# Side-chain swaps in an antibody Fv against a DUF2007 domain-containing protein

The binder, an antibody Fv, covers a stretch of β-strand and the neighbouring helices and loops of a DUF2007 domain-containing protein from Flavobacteriaceae. This surface mixes hydrophobic side chains with charged groups and exposed backbone.

Target sequence: MKNNSDTLVTVLTASLIHEIHIAKALLANEGINSFIFDENITTTIGTAFVDGYKLKVNARDFDNAKQLLLDLNTDE

Starting design: VH: QVQLVQSGAEVKKPGASVKVSCKAFGYIFTRDYMHWVRQAPGQGLEWVGWILPRSGGTNYAQKFQGRVTMTRDTSISTAYMELSRLRSDDTAVYYCARLNIFIDALDIWGQGTMVTVSS VL: DIQMTQSPSSVSASVGDRVTIACRASESIGSDLNWYQQRPGKAPQLLIYAAFRRQSGVPSRFSGSGSGTDFTLTINSLQPEDFATYYCQQSQGGIVTFGGGTKLEIK

Co-folded model of the target and the binder:
Amino acid sequence: MKNNSDTLVTVLTASLIHEIHIAKALLANEGINSFIFDENITTTIGTAFVDGYKLKVNARDFDNAKQLLLDLNTDE
Amino acid sequence: QVQLVQSGAEVKKPGASVKVSCKAFGYIFTRDYMHWVRQAPGQGLEWVGWILPRSGGTNYAQKFQGRVTMTRDTSISTAYMELSRLRSDDTAVYYCARLNIFIDALDIWGQGTMVTVSS
Amino acid sequence: DIQMTQSPSSVSASVGDRVTIACRASESIGSDLNWYQQRPGKAPQLLIYAAFRRQSGVPSRFSGSGSGTDFTLTINSLQPEDFATYYCQQSQGGIVTFGGGTKLEIK
């Protein structure tokens, strides 16, 4: 089997870390493990902000995680 | 309906600048990243960069650093891409595309803006 | 940056055929791989996201598979409207790269 990182998939991309932590907490409440990845700062001098964050889950949890996050964000 | 509508075609001389607009309809403009992708005639897709309309934060592909500026006006839900010091190999169709933050994919694309750079 | 290598660069096939297009990432991208279809003269359209999820409105003859570095798009029972160029795409680290494209020609 491929290693664990090979099965991770993004369920939320956001610029604000607290939005990611809220989403992570909501998924944890439903028994879904998730992981925060910093996107895009390896080429800049250490700044106070990361340009974006991705919240990832194992691919087997993608559908459930996506549905939970979409249910909380219905202002379309 | 969710859609992105871009400004019309441009013809420019080498050394000039071009500013392409992309107006968003039917979704919360400030929530999702706006990407710009270009395609030279007969060639593949090339990423130019993105802007996050909420903050105005940007990330540009290295080859465009110093020549591209992305901005937005949140009051009219419009993103802009300006490319300066144009040369003939900047001739391309320029697309804006929304990144859907829940699927990490460019799910809505503008119709494209042809920019022709010729002497 | 992560390089995306698509193969083949072009393929010619008949209506009803099964066509397979490959995409390889230079390092693992998990399952964060998207496929786009671009018909001649049109903007690209999202086809598959998260390696294997069909976008709304995409016919079931399109399927995606793979994870890590090796990904496949399969079109079962090719139709005339599937004449297009197909691109894979990744966005790790906030830097987007596309594969070089695969042009599908209908015999």

All structures and binding outcomes here are computational estimates, and none has been measured. Numbering is sequential along each chain and follows no antibody scheme. Each candidate is built on and compared with the reference, the best design so far.

## Heavy isoleucine 101 to phenylalanine; light arginine 53 to alanine

Heavy Ile101, in CDR-H3, rests against target Leu12 and Thr13 and pairs its backbone with that of Thr13. Light Arg53, in CDR-L2, touches target Phe62 and forms a salt bridge with Asp63.

The candidate ranks far worse, with no reliable pose, and is dropped. A bulky ring may disturb the backbone pairing, although neither swap is isolated.

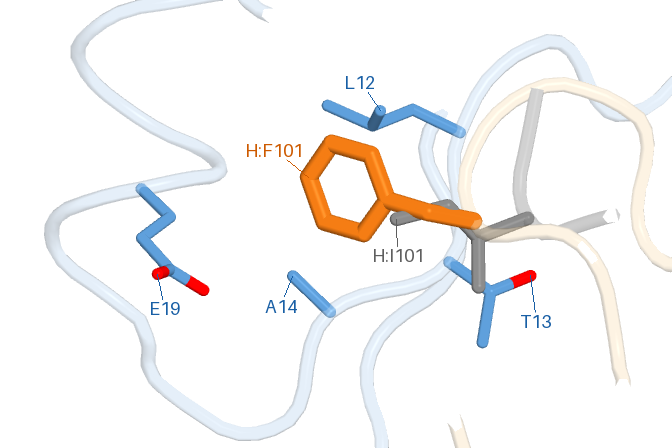
Heavy isoleucine 101 (gray) to phenylalanine (orange), with target Leu12, Thr13, Ala14 and Glu19 in blue. Only one of the repeated predictions is pictured each time, with dashes for its possible hydrogen bonds; the description keeps to bonds found in a majority of the models.

## Light tyrosine 49 to phenylalanine and alanine 50 to leucine

Both light residues lie against Phe62 on a target helix, and Tyr49 also hydrogen-bonds to target Lys66.

The modelled interaction gets much weaker, and the reference stands. The complex cannot be placed with confidence. Phenylalanine lacks the bonding hydroxyl, and leucine may overfill a space suited to a methyl group.

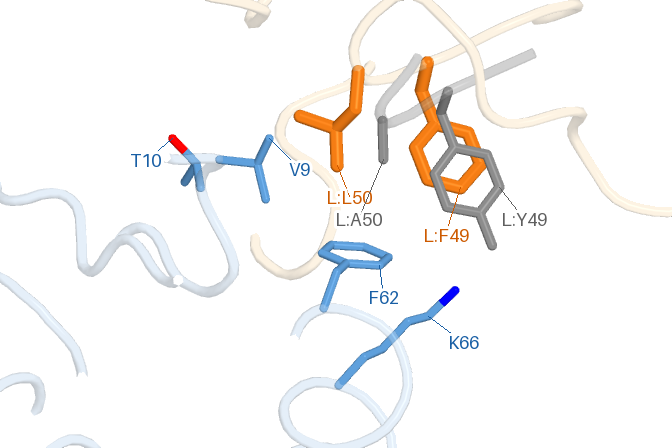
Light tyrosine 49 to phenylalanine and alanine 50 to leucine, near target Phe62 and Lys66.

## Heavy methionine 34 to isoleucine

Heavy Met34, in CDR-H1, makes no consistent contact with the target.

The candidate ranks about the same and is not kept. Isoleucine also stays out of the interface, which probably explains the tolerance.

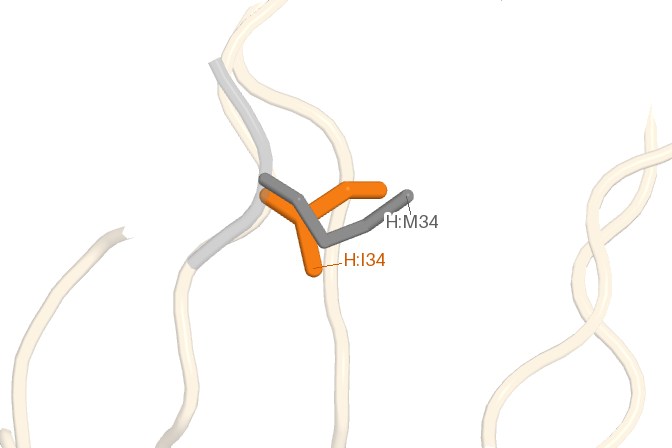
Heavy methionine 34 to isoleucine, with no target residue close enough to draw.

## Heavy arginine 31 to tryptophan and arginine 54 to phenylalanine

Heavy Arg31, in CDR-H1, hydrogen-bonds to target Asn73 and pairs with Glu76. Heavy Arg54, in CDR-H2, lies against target Leu16 and forms a salt bridge with Glu19.

This is a poorer predicted binder, with an uncertain pose, and both arginines stay. Aromatic rings cannot replace the salt bridges, so these acidic parts of the target may prefer positive partners.

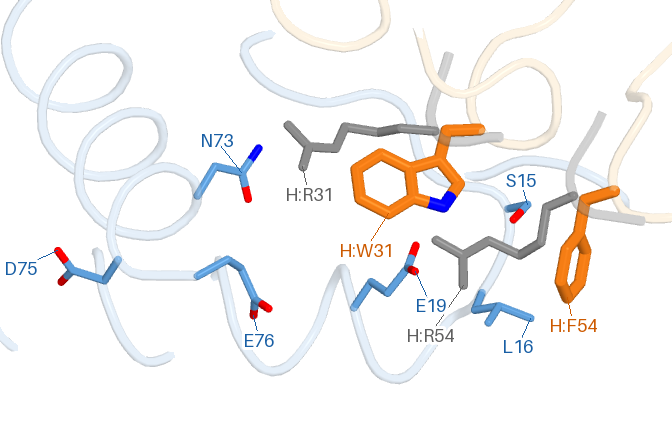
Heavy arginine 31 to tryptophan and arginine 54 to phenylalanine, with target Leu16, Glu19, Asn73 and Glu76.

## Light glutamine 92 to arginine

Light Gln92, in CDR-L3, hydrogen-bonds to target Lys56.

Predicted binding is essentially unchanged, so glutamine stays. Arginine brings a like charge near Lys56 and the pose shifts. Light Ala50 and Phe52 reach target Val9, while light Ser31 loses its contacts with target Leu8 and Val9. These gains and losses may cancel.

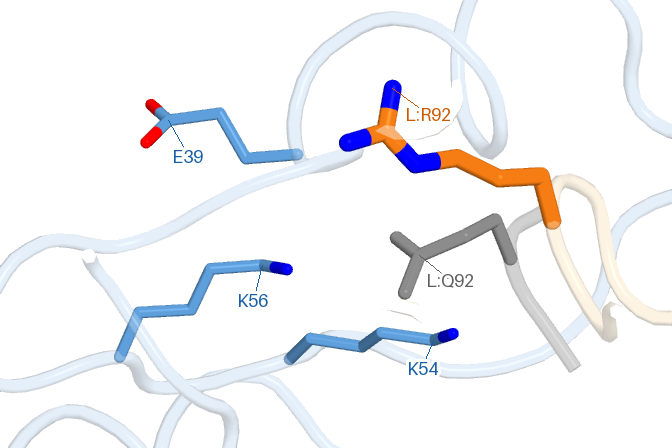
Light glutamine 92 to arginine, beside target Glu39, Lys54 and Lys56.

## Heavy leucine 52 to asparagine; light glutamine 92 to serine

Heavy Leu52, in CDR-H2, only grazes target Ser15, while light Gln92 has its hydrogen bond to target Lys56.

The candidate ranks level with the reference and is set aside. Heavy Asn52 and Tyr33 both gain hydrogen bonds to target Asp51, but the short serine no longer reaches target Lys56. Polar gains on the heavy chain may offset the loss on the light chain.

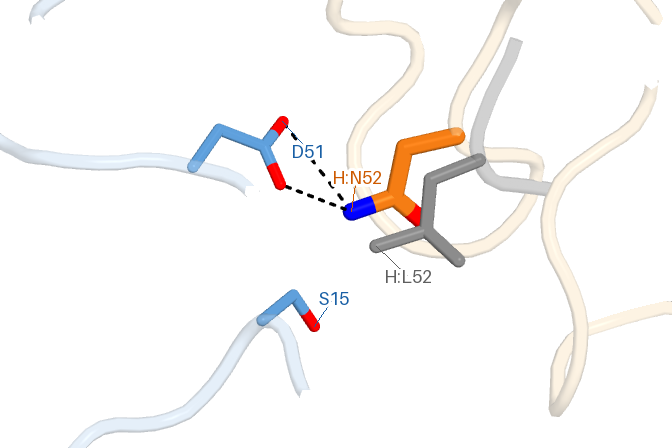
Heavy leucine 52 to asparagine, with target Ser15 and Asp51.

## Heavy arginine 54 to phenylalanine; light serine 28 to tyrosine, serine 91 to glutamine and glutamine 92 to leucine

Heavy Arg54 pairs with target Glu19. Light Ser28, Ser91 and Gln92 hydrogen-bond to target Asp6, Lys54 and Lys56, respectively.

The result is a much poorer predicted binder, which is discarded. No dependable pose emerges. Phenylalanine and leucine offer no polar partner to the charged target residues, a plausible cost, but any of the four swaps could contribute.

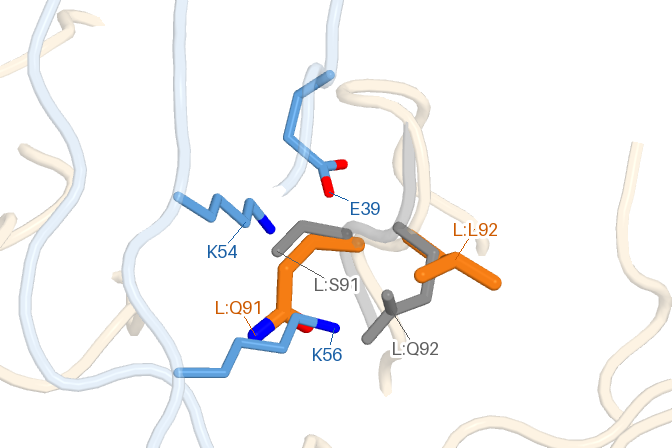
Light serine 91 to glutamine and glutamine 92 to leucine, near target Glu39, Lys54 and Lys56.

## Heavy methionine 34 to isoleucine; light isoleucine 29 to leucine, arginine 53 to methionine and arginine 54 to leucine

Of these residues, only light Arg53 is well engaged, with target Phe62 and Asp63. Light Ile29 brushes target Leu8, and the other two make no lasting contact.

The modelled interaction holds about steady, and the reference is retained. In a shifted pose, light Met53 settles against target Val9, Ala59 and Phe62. Hydrophobic packing here appears able to make up for the lost salt bridge.

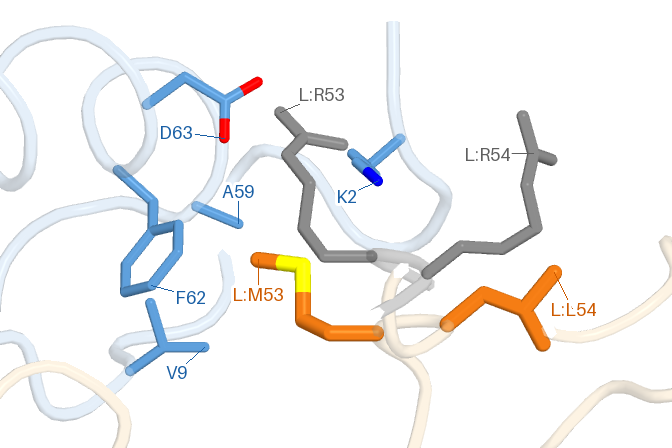
Light arginine 53 to methionine and arginine 54 to leucine, with target Val9, Ala59, Phe62 and Asp63.

## Heavy isoleucine 28 to tyrosine and leucine 52 to alanine; light serine 31 to asparagine and glycine 93 to serine

Light Ser31, in CDR-L1, pairs its backbone with target Leu8 and touches Val9. The backbone of light Gly93 bonds to target Glu39. The two heavy residues have little or no contact.

The candidate ranks far worse and is not carried forward. Its pose is unresolved. Larger side chains may crowd the two light positions, where the backbone approaches the target closely.

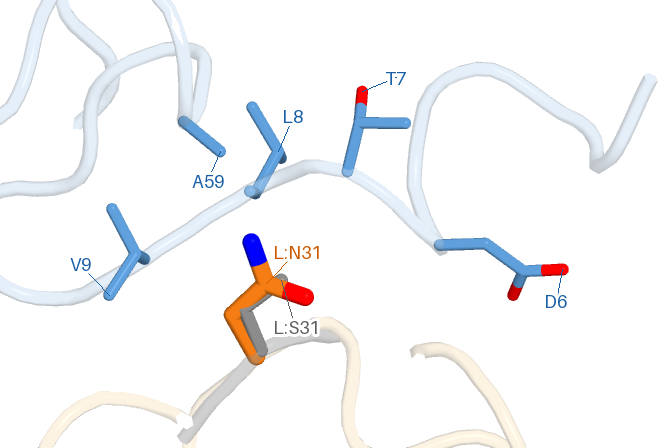
Light serine 31 to asparagine, laid onto the reference pose beside target Thr7, Leu8 and Val9.

## Heavy aspartate 104 to asparagine

Heavy Asp104, in CDR-H3, sits against target Thr10 and forms a salt bridge with Lys54.

The modelled interaction gets stronger, and this candidate becomes the reference. Asparagine keeps the Thr10 contact without the salt bridge. Elsewhere, heavy Arg54 gains a hydrogen bond to target Ser15, and heavy Trp50 leaves target Asp51. A neutral amide may be cheaper to bury than a carboxylate, whose salt bridge need not repay the cost of shedding water.

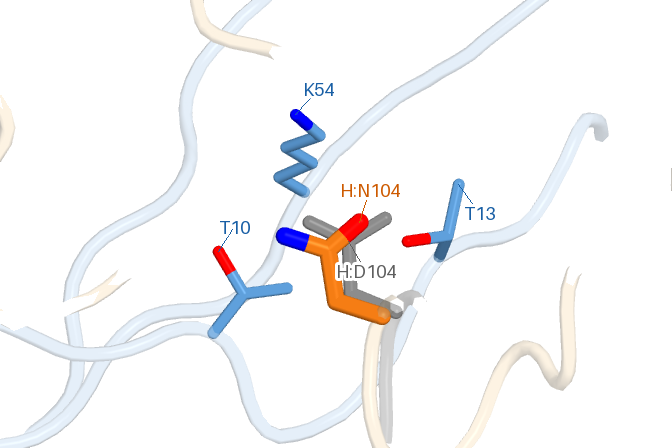
Heavy aspartate 104 to asparagine, with target Thr10, Thr13 and Lys54.

## Heavy isoleucine 101 to valine and asparagine 104 to aspartate; light glycine 30 to asparagine and serine 91 to aspartate

Heavy Ile101 and Asn104 line the target strand at Thr10, Leu12 and Thr13. Light Gly30 skims target Ser5, Asp6 and Leu8, and light Ser91 hydrogen-bonds to target Lys54.

This candidate is a far poorer predicted binder and is dropped. Both aspartates form salt bridges with Lys54, while valine keeps the backbone bond to Thr13 but loses Leu12. Undoing the favourable amide probably hurts, and the reduced packing may add to the cost.

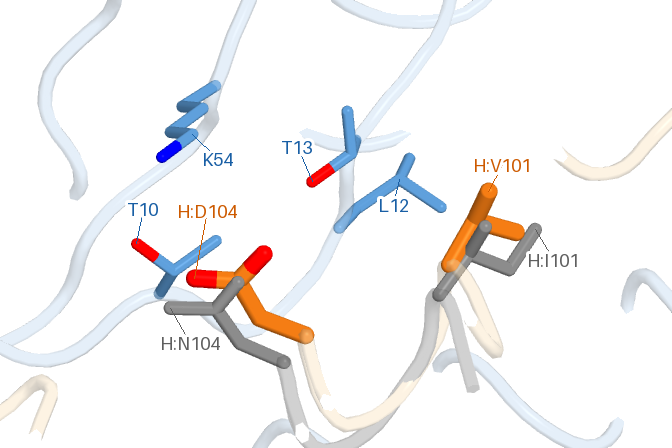
Heavy isoleucine 101 to valine and asparagine 104 to aspartate, with target Thr10, Leu12, Thr13 and Lys54.

## Heavy isoleucine 101 to valine; light serine 31 to asparagine

These residues pair their backbones with the same target strand, heavy Ile101 at Thr13 and light Ser31 at Leu8.

Predicted binding weakens sharply, leaving the reference in place. The model finds no trustworthy pose. Valine may be too short to cover target Leu12, or asparagine too large beside the strand, and the two effects cannot be separated.

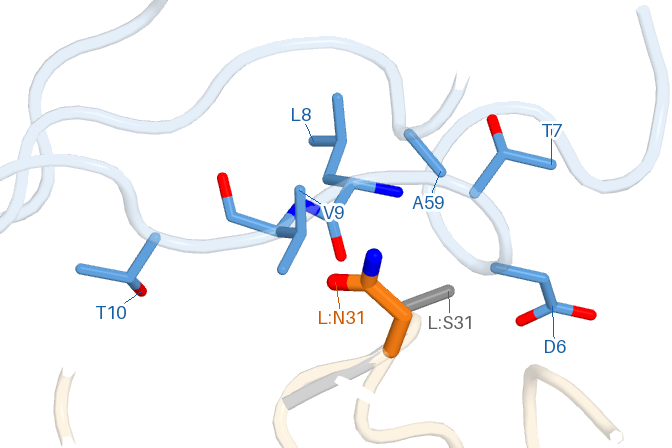
Light serine 31 to asparagine, laid onto the reference pose near target Leu8, Val9 and Thr10.

## Heavy threonine 58 to arginine; light aspartate 32 to glutamate

Heavy Thr58, in CDR-H2, scarcely reaches target Thr42. Light Asp32, in CDR-L1, bonds to both the backbone and side chain of target Thr10, touches Val9 and forms a salt bridge with Lys56.

The candidate ranks far worse, lacks a settled pose and is discarded. Glutamate keeps the charge, but its extra methylene may misalign this network. The bulky arginine could also contribute.

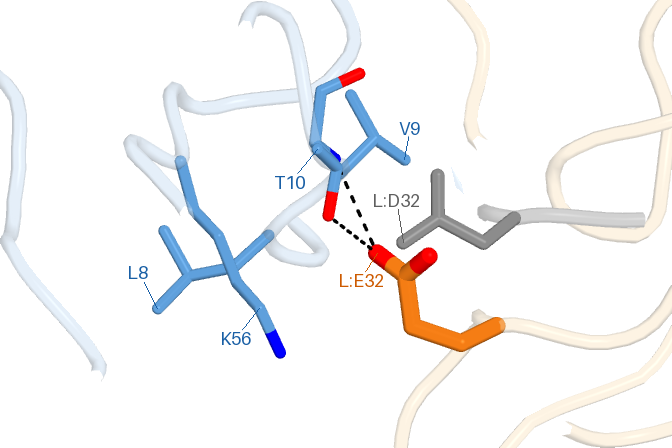
Light aspartate 32 to glutamate, with target Val9, Thr10 and Lys56.

## Light tyrosine 49 to histidine and glycine 93 to serine

Light Tyr49, a framework residue, contacts target Phe62 and Lys66. Light Gly93, in CDR-L3, offers its backbone to target Glu39.

The modelled interaction gets much weaker, and neither swap is kept. Histidine stays against Phe62 without bonding to Lys66, and serine touches Glu39 without the backbone bond. Light Ser91 also loses a hydrogen bond to target Lys54. Together, these polar losses probably explain the decline.

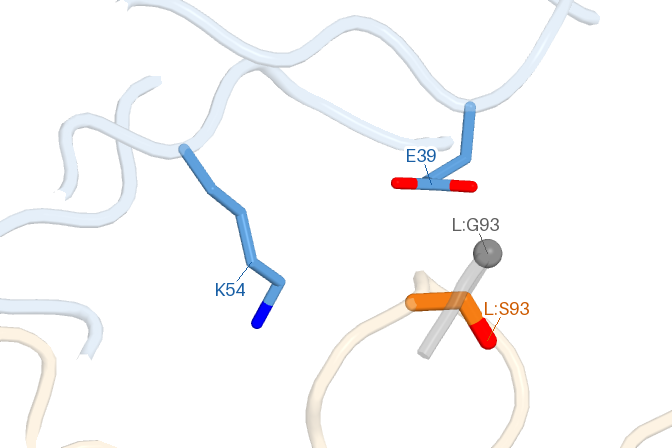
Light glycine 93 to serine, beside target Glu39 and Lys54.

## Heavy isoleucine 101 to valine and asparagine 104 to threonine; light isoleucine 29 to valine and serine 91 to aspartate

Heavy Ile101 covers target Leu12 and Thr13, and heavy Asn104 touches target Thr10. Light Ile29 grazes target Leu8, while light Ser91 bonds to target Lys54.

The candidate is a much poorer predicted binder, so the reference stands. Threonine adds a hydrogen bond to Thr13 and aspartate a salt bridge to Lys54, but heavy Val101 again loses Leu12. The missing packing, or a charge buried at light 91, may outweigh the new bonds.

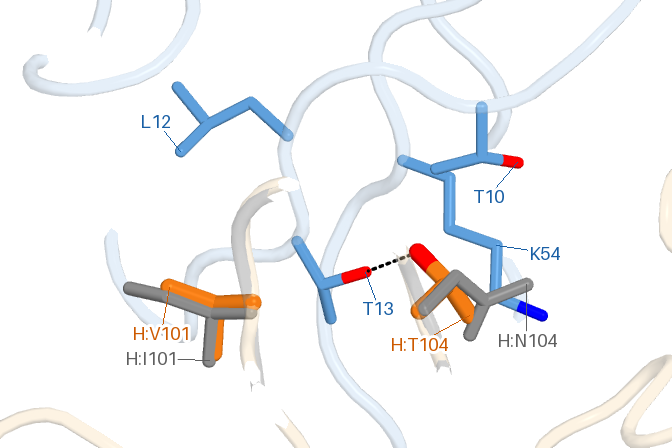
Heavy isoleucine 101 to valine and asparagine 104 to threonine, with target Thr10, Leu12 and Thr13.

## Heavy tryptophan 50 to isoleucine and leucine 106 to phenylalanine; light arginine 53 to leucine and glutamine 55 to glutamate

Heavy Trp50, in CDR-H2, rests on target Asn40, and light Arg53 contacts target Phe62 and Asp63. Heavy Leu106 and light Gln55 have no persistent target partner.

The candidate ranks better, and all four swaps enter the reference. The pose shifts, with heavy Ile50 and Leu52 meeting target Val50 and heavy Tyr33 bonding to the backbone of target Ser15 in place of Asp51. Light Leu53 keeps the Phe62 contact without the salt bridge. A better hydrophobic fit is plausible, although no single swap can be credited.

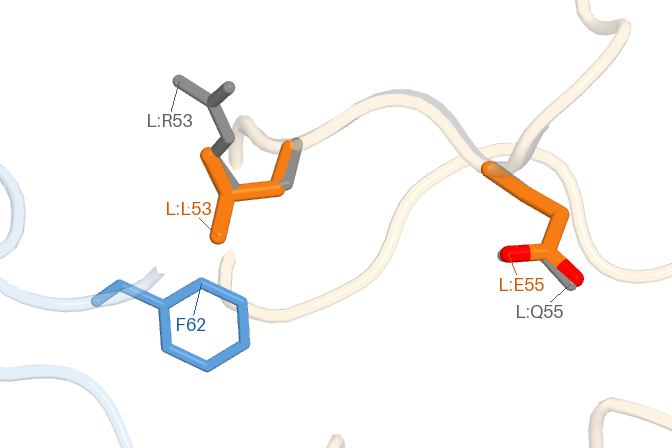
Light arginine 53 to leucine and glutamine 55 to glutamate near target Phe62, with the old binder laid onto the new pose.

## Heavy isoleucine 50 to valine; light serine 31 to alanine

Heavy Ile50 touches target Val50, and light Ser31 now hydrogen-bonds to the backbone of target Leu8.

This is a better predicted binder and becomes the reference. The new valine has no consistent contact, and the alanine only brushes target Thr7 and Leu8. Heavy Arg54 gains a salt bridge with target Asp75. The local contacts do not explain the improvement, though smaller side chains might let the Fv settle more comfortably.

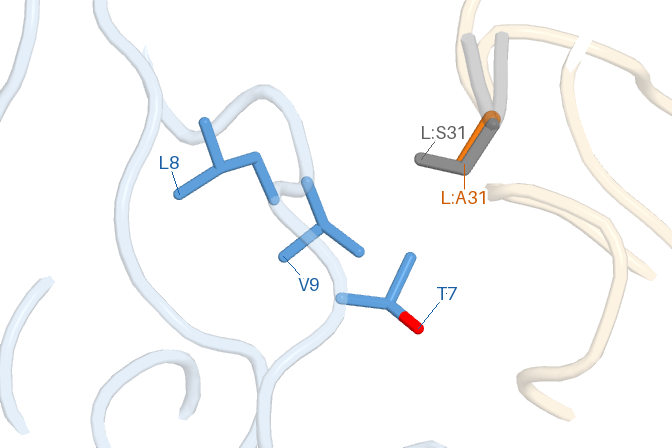
Light serine 31 to alanine, with target Thr7, Leu8 and Val9.

## Heavy glycine 57 to alanine and threonine 58 to valine; light aspartate 32 to isoleucine and serine 91 to tyrosine

Heavy Gly57 skims target Ala48, and the backbone of heavy Thr58 bonds to target Thr47. Light Asp32 bonds to target Thr10 and pairs with both Lys54 and Lys56, while light Ser91 lightly touches target Glu39 and Lys54.

The modelled interaction gets far weaker, with no credible pose, and the swaps are dropped. Isoleucine would deprive the lysines of their acidic partner and tyrosine may crowd the same site, though the heavy swaps could share the blame.

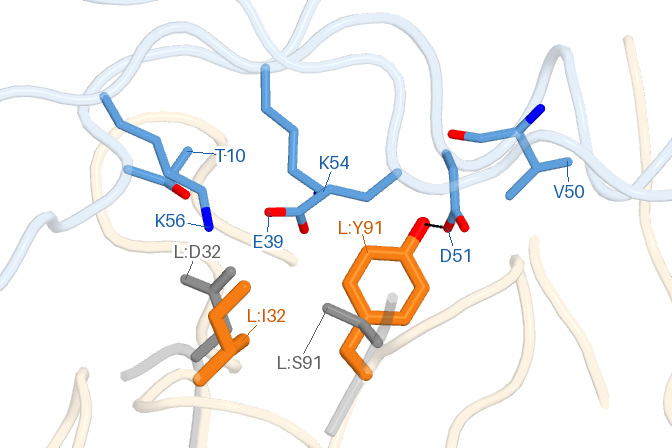
Light aspartate 32 to isoleucine and serine 91 to tyrosine, with target Thr10, Glu39, Lys54 and Lys56.

## The final design and what the target favours

The best design carries valine 50, asparagine 104 and phenylalanine 106 in the heavy chain, and alanine 31, leucine 53 and glutamate 55 in the light chain. It ranks far better than the start, and its interface is predicted with moderate confidence.

Final design: VH: QVQLVQSGAEVKKPGASVKVSCKAFGYIFTRDYMHWVRQAPGQGLEWVGVILPRSGGTNYAQKFQGRVTMTRDTSISTAYMELSRLRSDDTAVYYCARLNIFINAFDIWGQGTMVTVSS VL: DIQMTQSPSSVSASVGDRVTIACRASESIGADLNWYQQRPGKAPQLLIYAAFLRESGVPSRFSGSGSGTDFTLTINSLQPEDFATYYCQQSQGGIVTFGGGTKLEIK

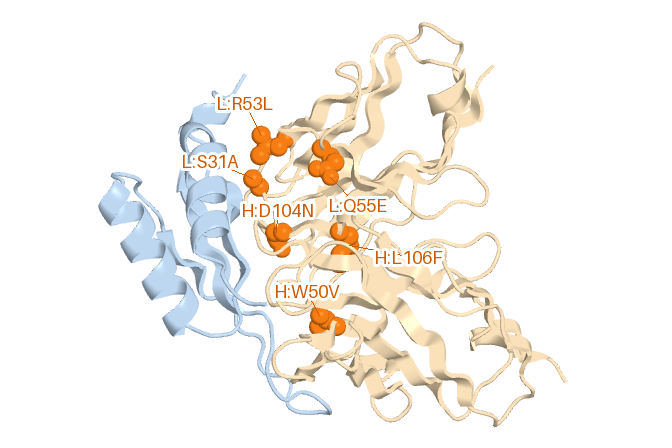
The final complex, with the target in pale blue, the binder in pale orange and the side chains that differ from the start as orange spheres.

The predictions favour a binder that holds the target strand with both chains. In CDR-H3, isoleucine at heavy 101 covers target Leu12 and pairs with the Thr13 backbone, while phenylalanine at heavy 102 spans target Leu12, Leu69 and Leu70. At heavy 104, neutral asparagine is preferred to aspartate, the only gain traced to a single swap. On the light chain, a short acidic side chain at 32 suits target Thr10, Lys54 and Lys56.

Around this core, the models favour light Tyr49, a small residue at light 50 and a hydrophobic one at light 53 over target Val9 and Phe62. They also favour heavy Arg54 facing target Glu19 and Asp75, light Gly93 beside target Glu39, and compact side chains at heavy 50 and light 31.

Candidates rank worse when they resize heavy 101, replace light Asp32 or heavy Arg54, or enlarge light 31, 91 or 93, although these swaps always come with others. Extra salt bridges to target Lys54 do not ensure stronger predicted binding, and close fit along the strand appears to matter more.